The target is dihydroneopterin aldolase from a Thermoplasmatota archaeon, possibly one domain of it; enzymes of this family process pterins. The binder is a small helical protein of 75 residues.

Target sequence: MEKKKTESDKTSKKMKEGEKYFDCTDKERISFELGIKLGALFHQFIGTPVSSKNLKMLEDSIEKTTESQAFVKSAEVKINAPRSVEENEVGPFRYTTLTEEMIEAEVVVRYKNLKAVGKMEYIDEMSYPLMYIESIEKI

Starting binder sequence: SDEDVEELIEAADKGDIPKVTKILAKFAKENPNIKKLFNEFEKLKDSDDDDDDEAMMVLQILVRMAVAIERFKFV

Modelled complex:
Amino acid sequence: MEKKKTESDKTSKKMKEGEKYFDCTDKERISFELGIKLGALFHQFIGTPVSSKNLKMLEDSIEKTTESQAFVKSAEVKINAPRSVEENEVGPFRYTTLTEEMIEAEVVVRYKNLKAVGKMEYIDEMSYPLMYIESIEKI
Amino acid sequence: SDEDVEELIEAADKGDIPKVTKILAKFAKENPNIKKLFNEFEKLKDSDDDDDDEAMMVLQILVRMAVAIERFKFV
């Protein structure tokens, strides 16, 4: 069953009211929206405790939260927890805190007739957790 | 509501677990994804085994999820 009509109406009104503030092309707009969604994805959850018991629950929570954001069509999240967390059910090493190096994500955003795919992943060759635009295409 | 989100953040900062739980229950009524996780929290909390630490971890996930969904709906 869908959410109540009132909640959807409030969101739609705010999005329409905000459009006048954007002085940019559609490609610039969708790039901006994708960047915000990637940034929000991990900033909202960095520091959350991670355990083997909650790992899948945390991944699902980040995905659903991101998918609730404007223009987001899908989000896929994988958390790469340290081996100590994955192998321990008890003791002081059974959990850690979520950091950006642990997150792999793919976010798909649509704006008008454009689709953008963004990625977040730790690039071994760079030793760096990179966020980037994989593609923008007309649909 | 925005007021509920501000109350949630304040209660979480103070470690007021009963108040956090009460506010999250309100969000769970309106959002199926929050409701799913809230039910998991309650199951862990009511368990006879020593899952209190795990329950508190789930509660932190819930707070972050609720704040994100309610505060940044149209970012």

The site mixes two kinds of surface. Target residues M57, L58 and I36 offer nonpolar patches on helices, while E7, K14, K53, K64 and R94 bring charge. Between them runs a short stretch, Q44 to S51, with exposed backbone and P49. The binder covers this surface mainly with helix 4 (roughly D51 to E70), helped by helix 3 (N33, L37, E40) and the C-terminal tail (K73 to V75).

Every structure and outcome below is computed, not measured, and real binding may differ. Each mutant is compared with the parent sequence, meaning the best design so far.

## Mutant 1: N33W, M57W, A68Y

In the parent sequence, binder N33 lies against the target's K64, binder M57 touches P49 and Y95, and A68 sits beside Q44. All three edits install large aromatic rings. Carrying N33W, M57W and A68Y, the binder is predicted to attach to the target with equal firmness, so the parent sequence stays.

W33 now reaches D60, S61 and K64, W57 covers T48 to M57 more broadly, and Y68 spreads over A40, Q44 and T65. However, the binder's D51 loses its salt bridge with K53, and E54 loses its hydrogen bond to S51. Perhaps the added aromatic contact only pays for the lost polar contacts.

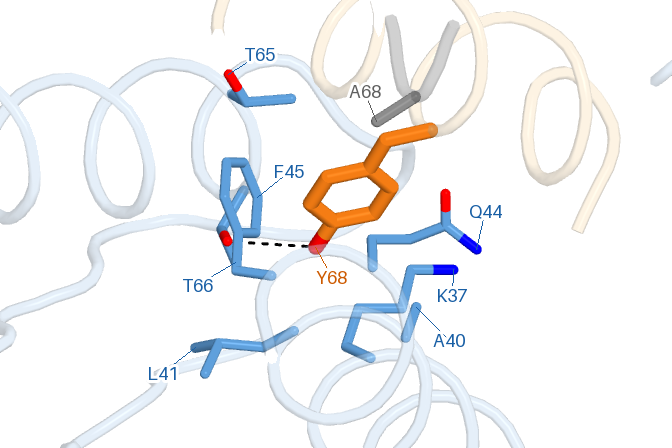
Close-up of A68Y near target residues K37, A40, L41, Q44, F45, T65 and T66, with the old side chain gray, the new one orange and the target's residues blue. Only one of the repeated predictions is pictured each time, with dashes for its possible hydrogen bonds; the description keeps to bonds found in a majority of the models.

## Mutant 2: Q60N, V75Q

Binder Q60 rests on the target's P49. V75, the last residue, touches I36 and hydrogen-bonds to K37 through its own backbone. The Q60N, V75Q variant binds the target better, probably, and both edits carry forward.

Neither position changes its listed partners: N60 still meets P49, and Q75 keeps I36 and the backbone bond to K37. The contacts therefore don't explain the gain, or show which edit supplies it.

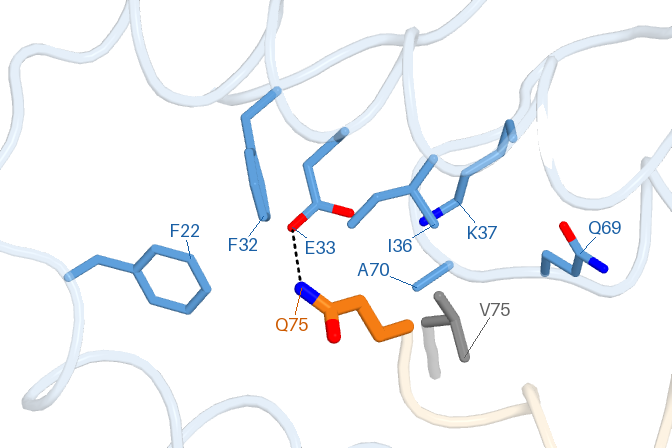
Close-up of V75Q near target residues F22, F32, E33, I36, K37, Q69 and A70.

## Mutant 3: E54R, R64K, F74A

Binder E54 hydrogen-bonds to the target's S51 and lies along K53. R64 is the busiest residue: its side chain bonds to the backbone of Q44 and I46 and to T48, and it also covers F45. F74 sits on T11 and K14. Judged against the parent sequence, E54R, R64K and F74A together confer greatly diminished predicted binding to the target. The parent sequence stays.

The model finds no trustworthy arrangement for this complex, so new contacts can't be read. One likely problem is charge: R54 would place a positive group where E54 met the positive K53.

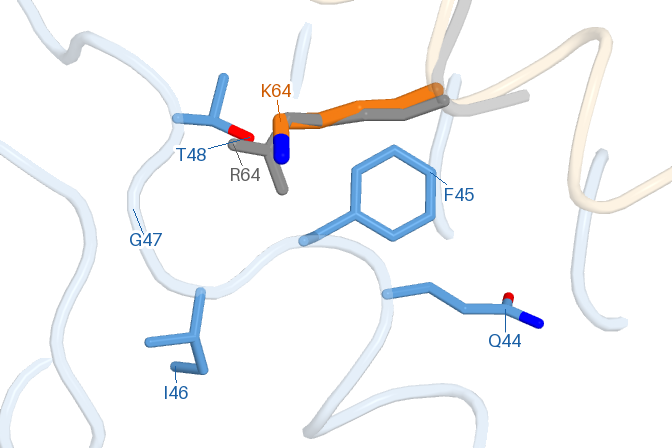
Close-up of R64K near target residues Q44, F45, I46, G47 and T48.

## Mutant 4: E54V, R64S, F72W

E54 and R64 have the same roles as before, and binder F72 touches the target's Q44. Swap in E54V, R64S and F72W and the binder ends up a much weaker binder, according to the prediction. None of the edits is kept.

Again no reliable pose emerges. V54 and S64 both remove charge, and S64 is also far shorter than arginine, so the polar contacts at these two positions are probably lost. The share due to F72W is unknown.

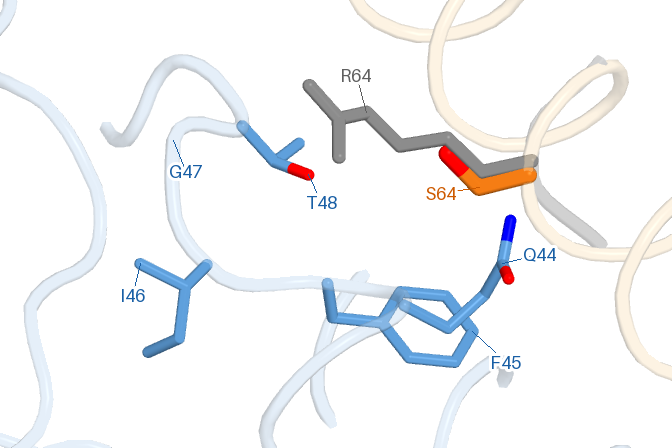
Close-up of R64S near target residues Q44, F45, I46, G47 and T48.

## Mutant 5: E54D, V58S

This mutant keeps the negative charge at position 54 but shortens the side chain. It also makes binder V58, which lies against the target's M57, polar. Predicted outcome of E54D and V58S: they strongly destabilize the complex with the target. The parent sequence stays.

D54 forms salt bridges with K53 and R94 but no longer bonds to S51, while S58 still touches M57. A small polar serine probably suits nonpolar M57 less well than valine, though the two edits can't be separated. Extra salt bridges clearly don't guarantee a better prediction.

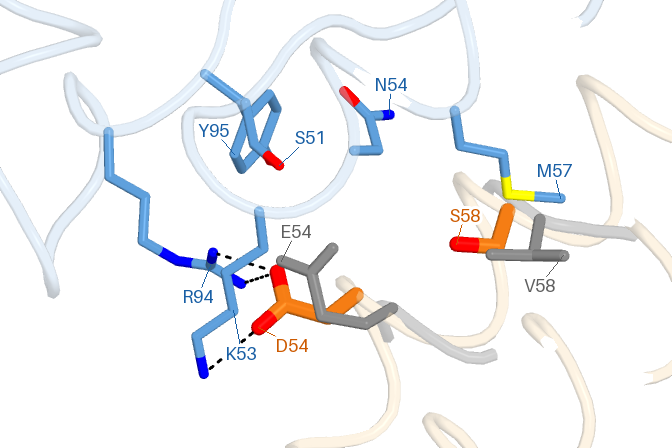
Close-up of E54D and V58S near target residues S51, K53, N54, M57, R94 and Y95.

## Mutant 6: L37M, F74Q

Binder L37 touches the target's M57, and F74 covers T11 and K14. Variant L37M, F74Q, scored against the target: a predicted loss in affinity, plain rather than large. The parent sequence stays.

M37 keeps its contact with M57, but Q74 only grazes K14. Nearby, K73 loses its salt bridge with E7, and Q75 loses both I36 and K37. Glutamine lacks phenylalanine's nonpolar ring, which may leave the tail poorly held.

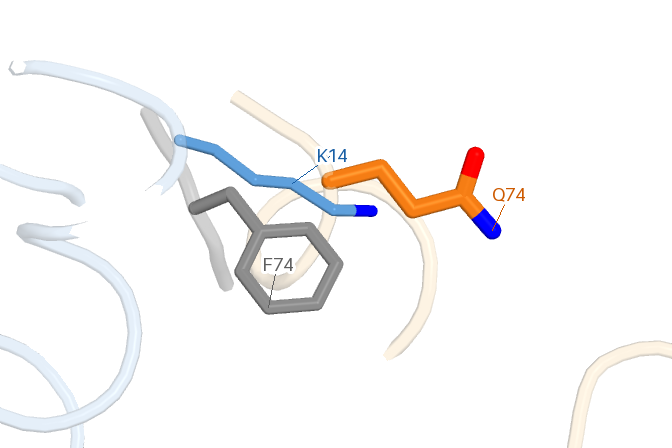
Close-up of F74Q near target residue K14, with the old binder laid onto the new pose.

## Mutant 7: E54F, I69V, K73L

Here E54 again gives up its charge, binder I69, which touches the target's T65, becomes smaller, and K73, which pairs with E7, becomes nonpolar. Carrying E54F, I69V and K73L, the binder is expected to attach to the target far less firmly. The parent sequence is unchanged.

F54 does find K53, N54 and M57, but V69 has only slight contact and L73 has no steady partner. Leucine can't form a salt bridge with E7, which probably contributes to the loss.

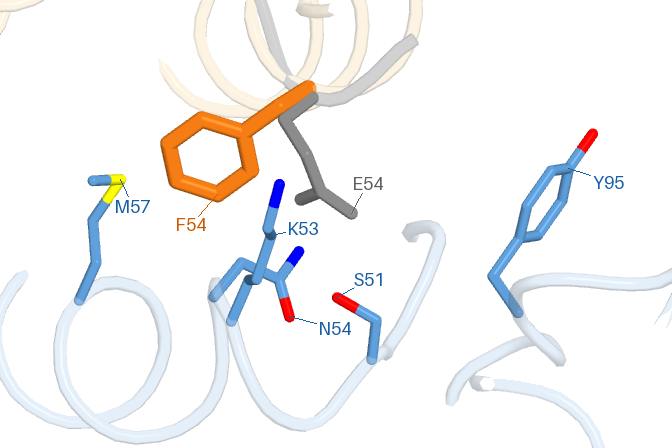
Close-up of E54F near target residues S51, K53, N54, M57 and Y95.

## Mutant 8: N60S, R64Y, F74N

N60 rests on the target's P49, R64 holds the Q44 to T48 stretch, and F74 covers T11 and K14. The N60S, R64Y, F74N variant binds the target much worse, probably. The parent sequence stays.

S60 keeps P49. Y64 lies against G47 and T48 but makes none of arginine's hydrogen bonds, and N74 has no lasting contact. Tyrosine is large but uncharged, so size alone probably can't replace R64.

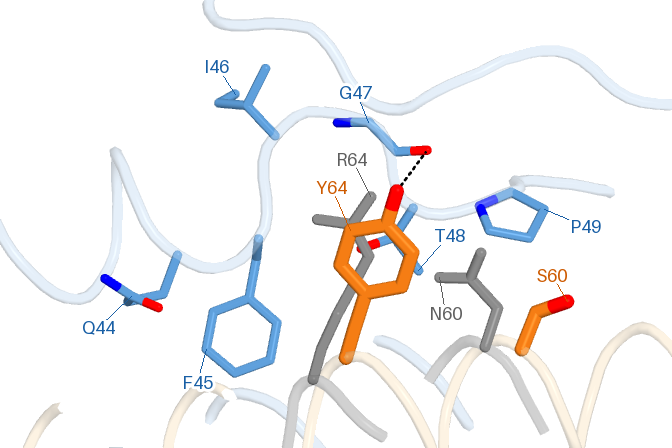
Close-up of R64Y and N60S near target residues Q44, F45, I46, G47, T48 and P49.

## Mutant 9: I61L, M65Y, F72Y

Binder I61 touches the target's L58, M65 touches S61, and F72 touches Q44. Judged against the parent sequence, I61L, M65Y and F72Y together confer greatly diminished predicted binding to the target. None is carried forward.

The model offers no dependable pose, so contacts can't explain the result. Tyrosine's bulk at position 65 is one possible cause, but nothing here isolates it.

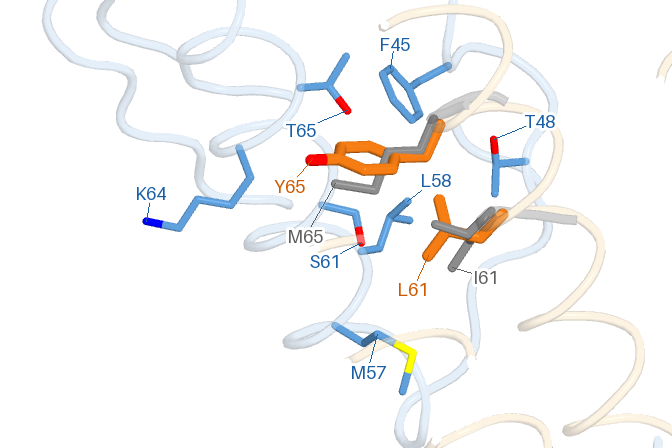
Close-up of I61L and M65Y near target residues F45, T48, M57, L58, S61, K64 and T65.

## Mutant 10: A25G, L37V, F72Y

F72Y returns in new company. Binder A25 touches nothing on the target, L37 meets M57, and F72 meets Q44. Swap in A25G, L37V and F72Y and the binder ends up a stronger binder, by prediction. All three edits join the parent sequence.

V37 still meets M57 and Y72 still meets Q44, so the contacts don't account for the gain. The result does show that F72Y isn't harmful in every setting, despite its part in mutant 9.

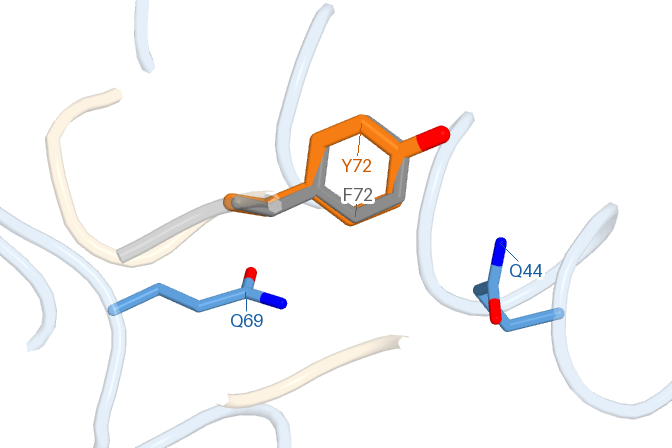
Close-up of F72Y near target residues Q44 and Q69.

## Mutant 11: E40Y, R64G

Binder E40 lies against the target's M57, and R64 keeps its network around Q44 to T48. Predicted outcome of E40Y and R64G: they strongly destabilize the complex with the target. The parent sequence stays.

Y40 still touches M57, and Y72 gains A40 and Q69, but G64 has only a faint contact with Q44. Glycine has no side chain to make arginine's bonds, a likely reason for the loss, although E40Y may add to it.

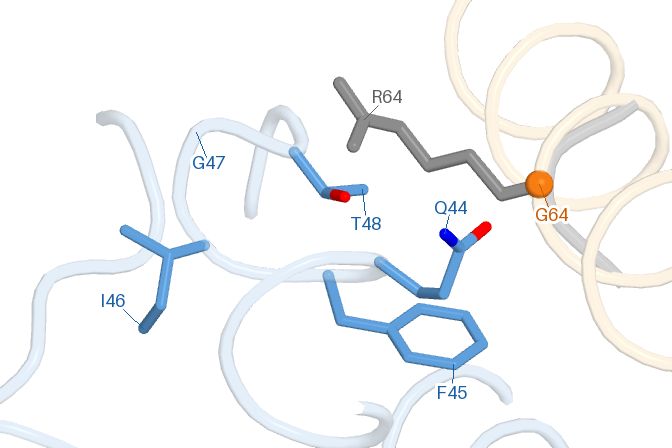
Close-up of R64G near target residues Q44, F45, I46, G47 and T48.

## Mutant 12: E40P, M65A, A68S

E40 touches the target's M57, M65 touches S61, and A68 touches Q44. Variant E40P, M65A, A68S, scored against the target: a large predicted loss in affinity. The parent sequence stays.

S68 gains a hydrogen bond to Q44, yet P40 and A65 keep only marginal contacts, and binder residues V37 and V58 both lose M57. Proline fits poorly inside a helix, so E40P may disturb helix 3, but the three edits aren't separated.

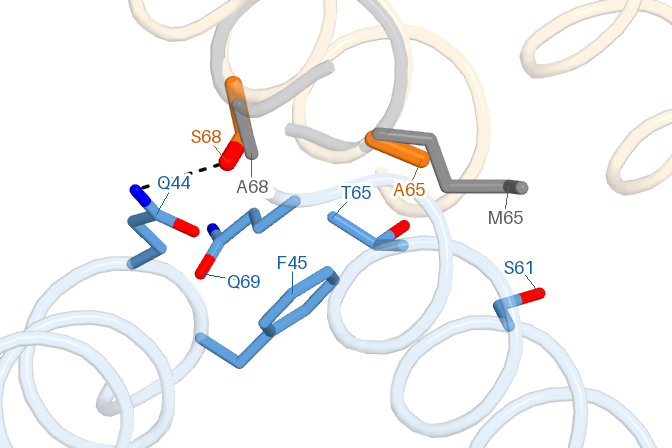
Close-up of A68S and M65A near target residues Q44, F45, S61, T65 and Q69.

## Mutant 13: E54T, R64I

E54 bonds to the target's S51 and lies along K53, while R64 bonds to Q44, I46 and T48. Carrying E54T and R64I, the binder is expected to attach to the target far less firmly. The parent sequence stays.

T54 still touches K53, and I64 lies against Q44 and F45, but the hydrogen bonds from both positions are gone. Nonpolar isoleucine can't replace arginine's polar contacts, which probably matters here.

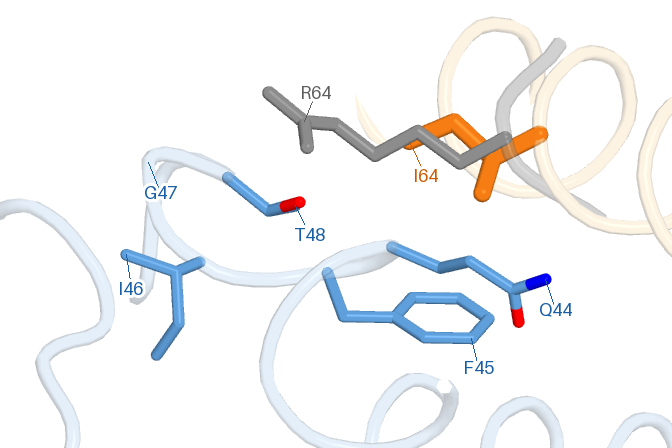
Close-up of R64I near target residues Q44, F45, I46, G47 and T48.

## Mutant 14: E40F, M57N, K73Y

E40 touches the target's M57, the binder's own M57 covers P49, S51 and Y95, and K73 pairs with E7. The E40F, M57N, K73Y variant binds the target much worse, probably. The parent sequence stays.

F40 keeps its contact with the target's M57, but N57 retains only P49, and Y73 lightly brushes M15, Q69 and A70 instead of pairing with E7. Losing K73's positive charge is a likely part of the problem.

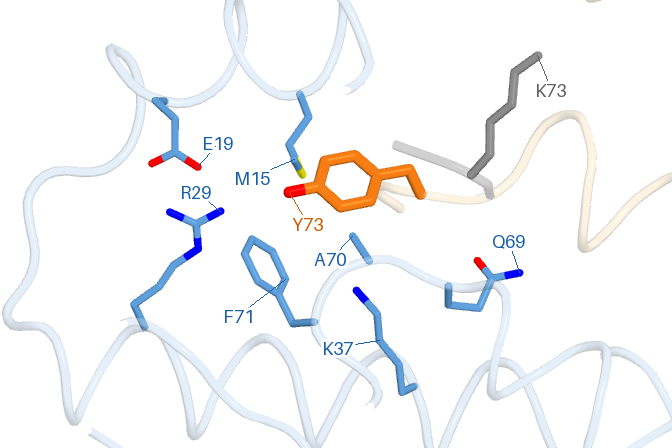
Close-up of K73Y near target residues M15, E19, R29, K37, Q69, A70 and F71.

## Mutant 15: K36H, Y72F, Q75V

Binder K36 has no steady partner, Y72 touches the target's Q44, and Q75 holds I36 and K37. Two of these edits, Y72F and Q75V, restore residues of the starting design. Judged against the parent sequence, K36H, Y72F and Q75V together confer greatly diminished predicted binding to the target. The parent sequence stays.

H36 now lies against K64, and F72 keeps Q44. V75 moves to M15, giving up I36 and the backbone bond to K37, so a less well anchored tail may be part of the cause.

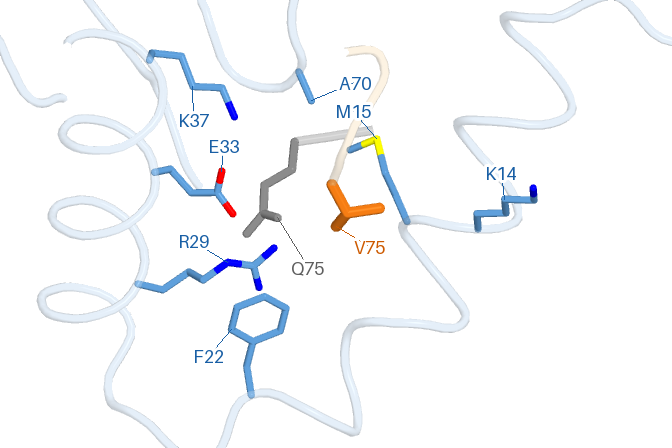
Close-up of Q75V near target residues K14, M15, F22, R29, E33, K37 and A70.

## Mutant 16: M65Y, K73E, F74I

M65 touches the target's S61, K73 pairs with E7, and F74 covers T11 and K14. Swap in M65Y, K73E and F74I and the binder ends up a much weaker binder, according to the prediction. The parent sequence stays.

No believable pose is available. K73E would replace an attraction to E7 with a repulsion between negative charges, which plausibly hurts, though the other edits may too.

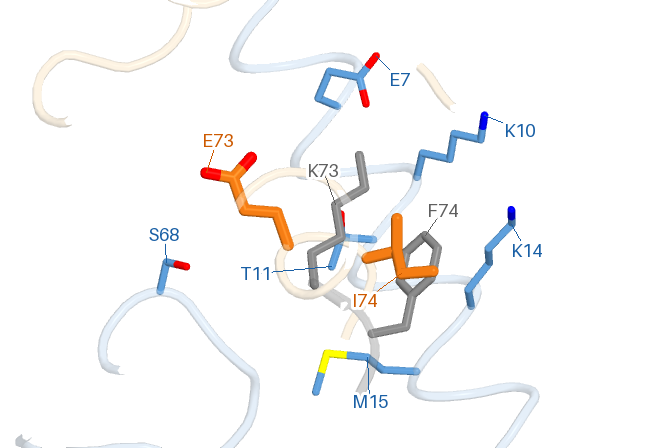
Close-up of F74I and K73E near target residues E7, K10, T11, K14, M15 and S68, with the variant laid onto the earlier design's pose.

## Mutant 17: V20Q, N33H, D53E

Binder V20 touches nothing on the target, N33 lies against K64, and D53 pairs with R94 and hydrogen-bonds to Y95. Predicted outcome of V20Q, N33H and D53E: they stabilize the complex with the target. All three edits are carried forward.

H33 reaches D60, S61 and K64 and hydrogen-bonds to S61, including its backbone. E53 keeps both of D53's partners, while D51 loses its salt bridge with K53. The new polar contacts of H33 may explain the gain, but no variant tests N33H alone.

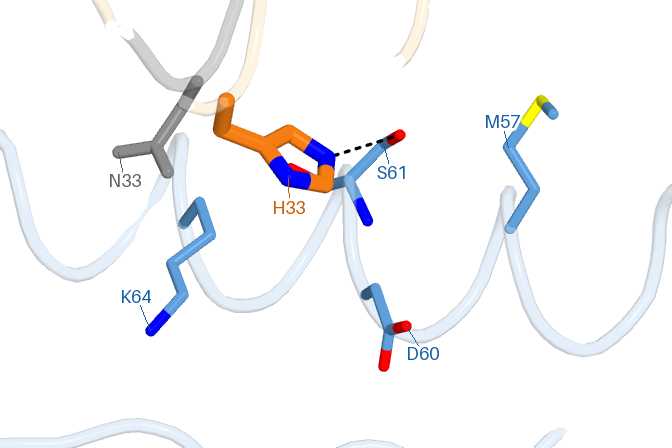
Close-up of N33H near target residues M57, D60, S61 and K64.

## The final design

The last parent sequence is the best design overall, predicted to bind far better than the starting one. It carries V20Q, A25G, N33H, L37V, D53E, Q60N, F72Y and V75Q.

Final binder sequence: SDEDVEELIEAADKGDIPKQTKILGKFAKENPHIKKVFNEFEKLKDSDDDDDEEAMMVLNILVRMAVAIERYKFQ

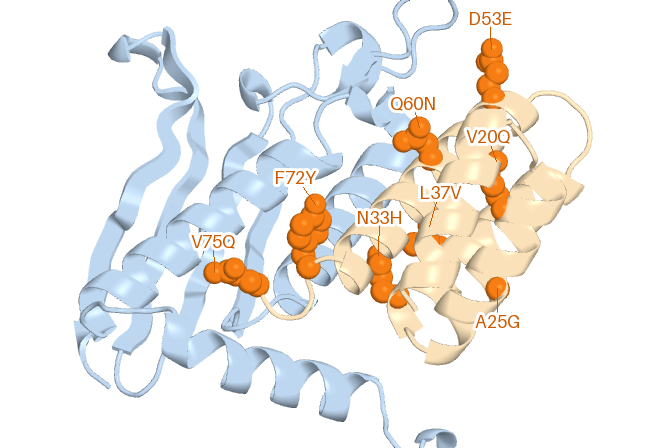
The whole final complex, with the target pale blue, the binder pale orange and the side chains that differ from the start shown as orange spheres.

## What this target wants from a binder

The predictions favor R64 most consistently. Lysine, serine, tyrosine, glycine and isoleucine all come with large losses there, always alongside other edits. A long, positively charged side chain able to hydrogen-bond around the target's Q44 to T48 seems to be needed.

Position 54 favors glutamate, near the target's S51 and K53. Even aspartate accompanies a large loss, so charge alone may not be enough. At position 53, an acid facing R94 and Y95 serves well.

In the tail, the predictions favor a positive K73 opposite E7 and an aromatic F74 over T11, K14 and M15. Every replacement tried at either position comes with a loss. Y72 and Q75 belong to improved designs, but their separate effects are unknown.

Around the target's M57, a nonpolar residue suits positions 37 and 58, and E40 is best left alone. Binder M57 appears to need a large nonpolar side chain: tryptophan is tolerated in company, while asparagine accompanies a large loss. Histidine at 33 looks useful for reaching S61.

The things to avoid are removing charge at 64 or 73, putting a negative charge opposite E7, and placing proline in helix 3. Since every mutant combines edits, these remain preferences to test one at a time.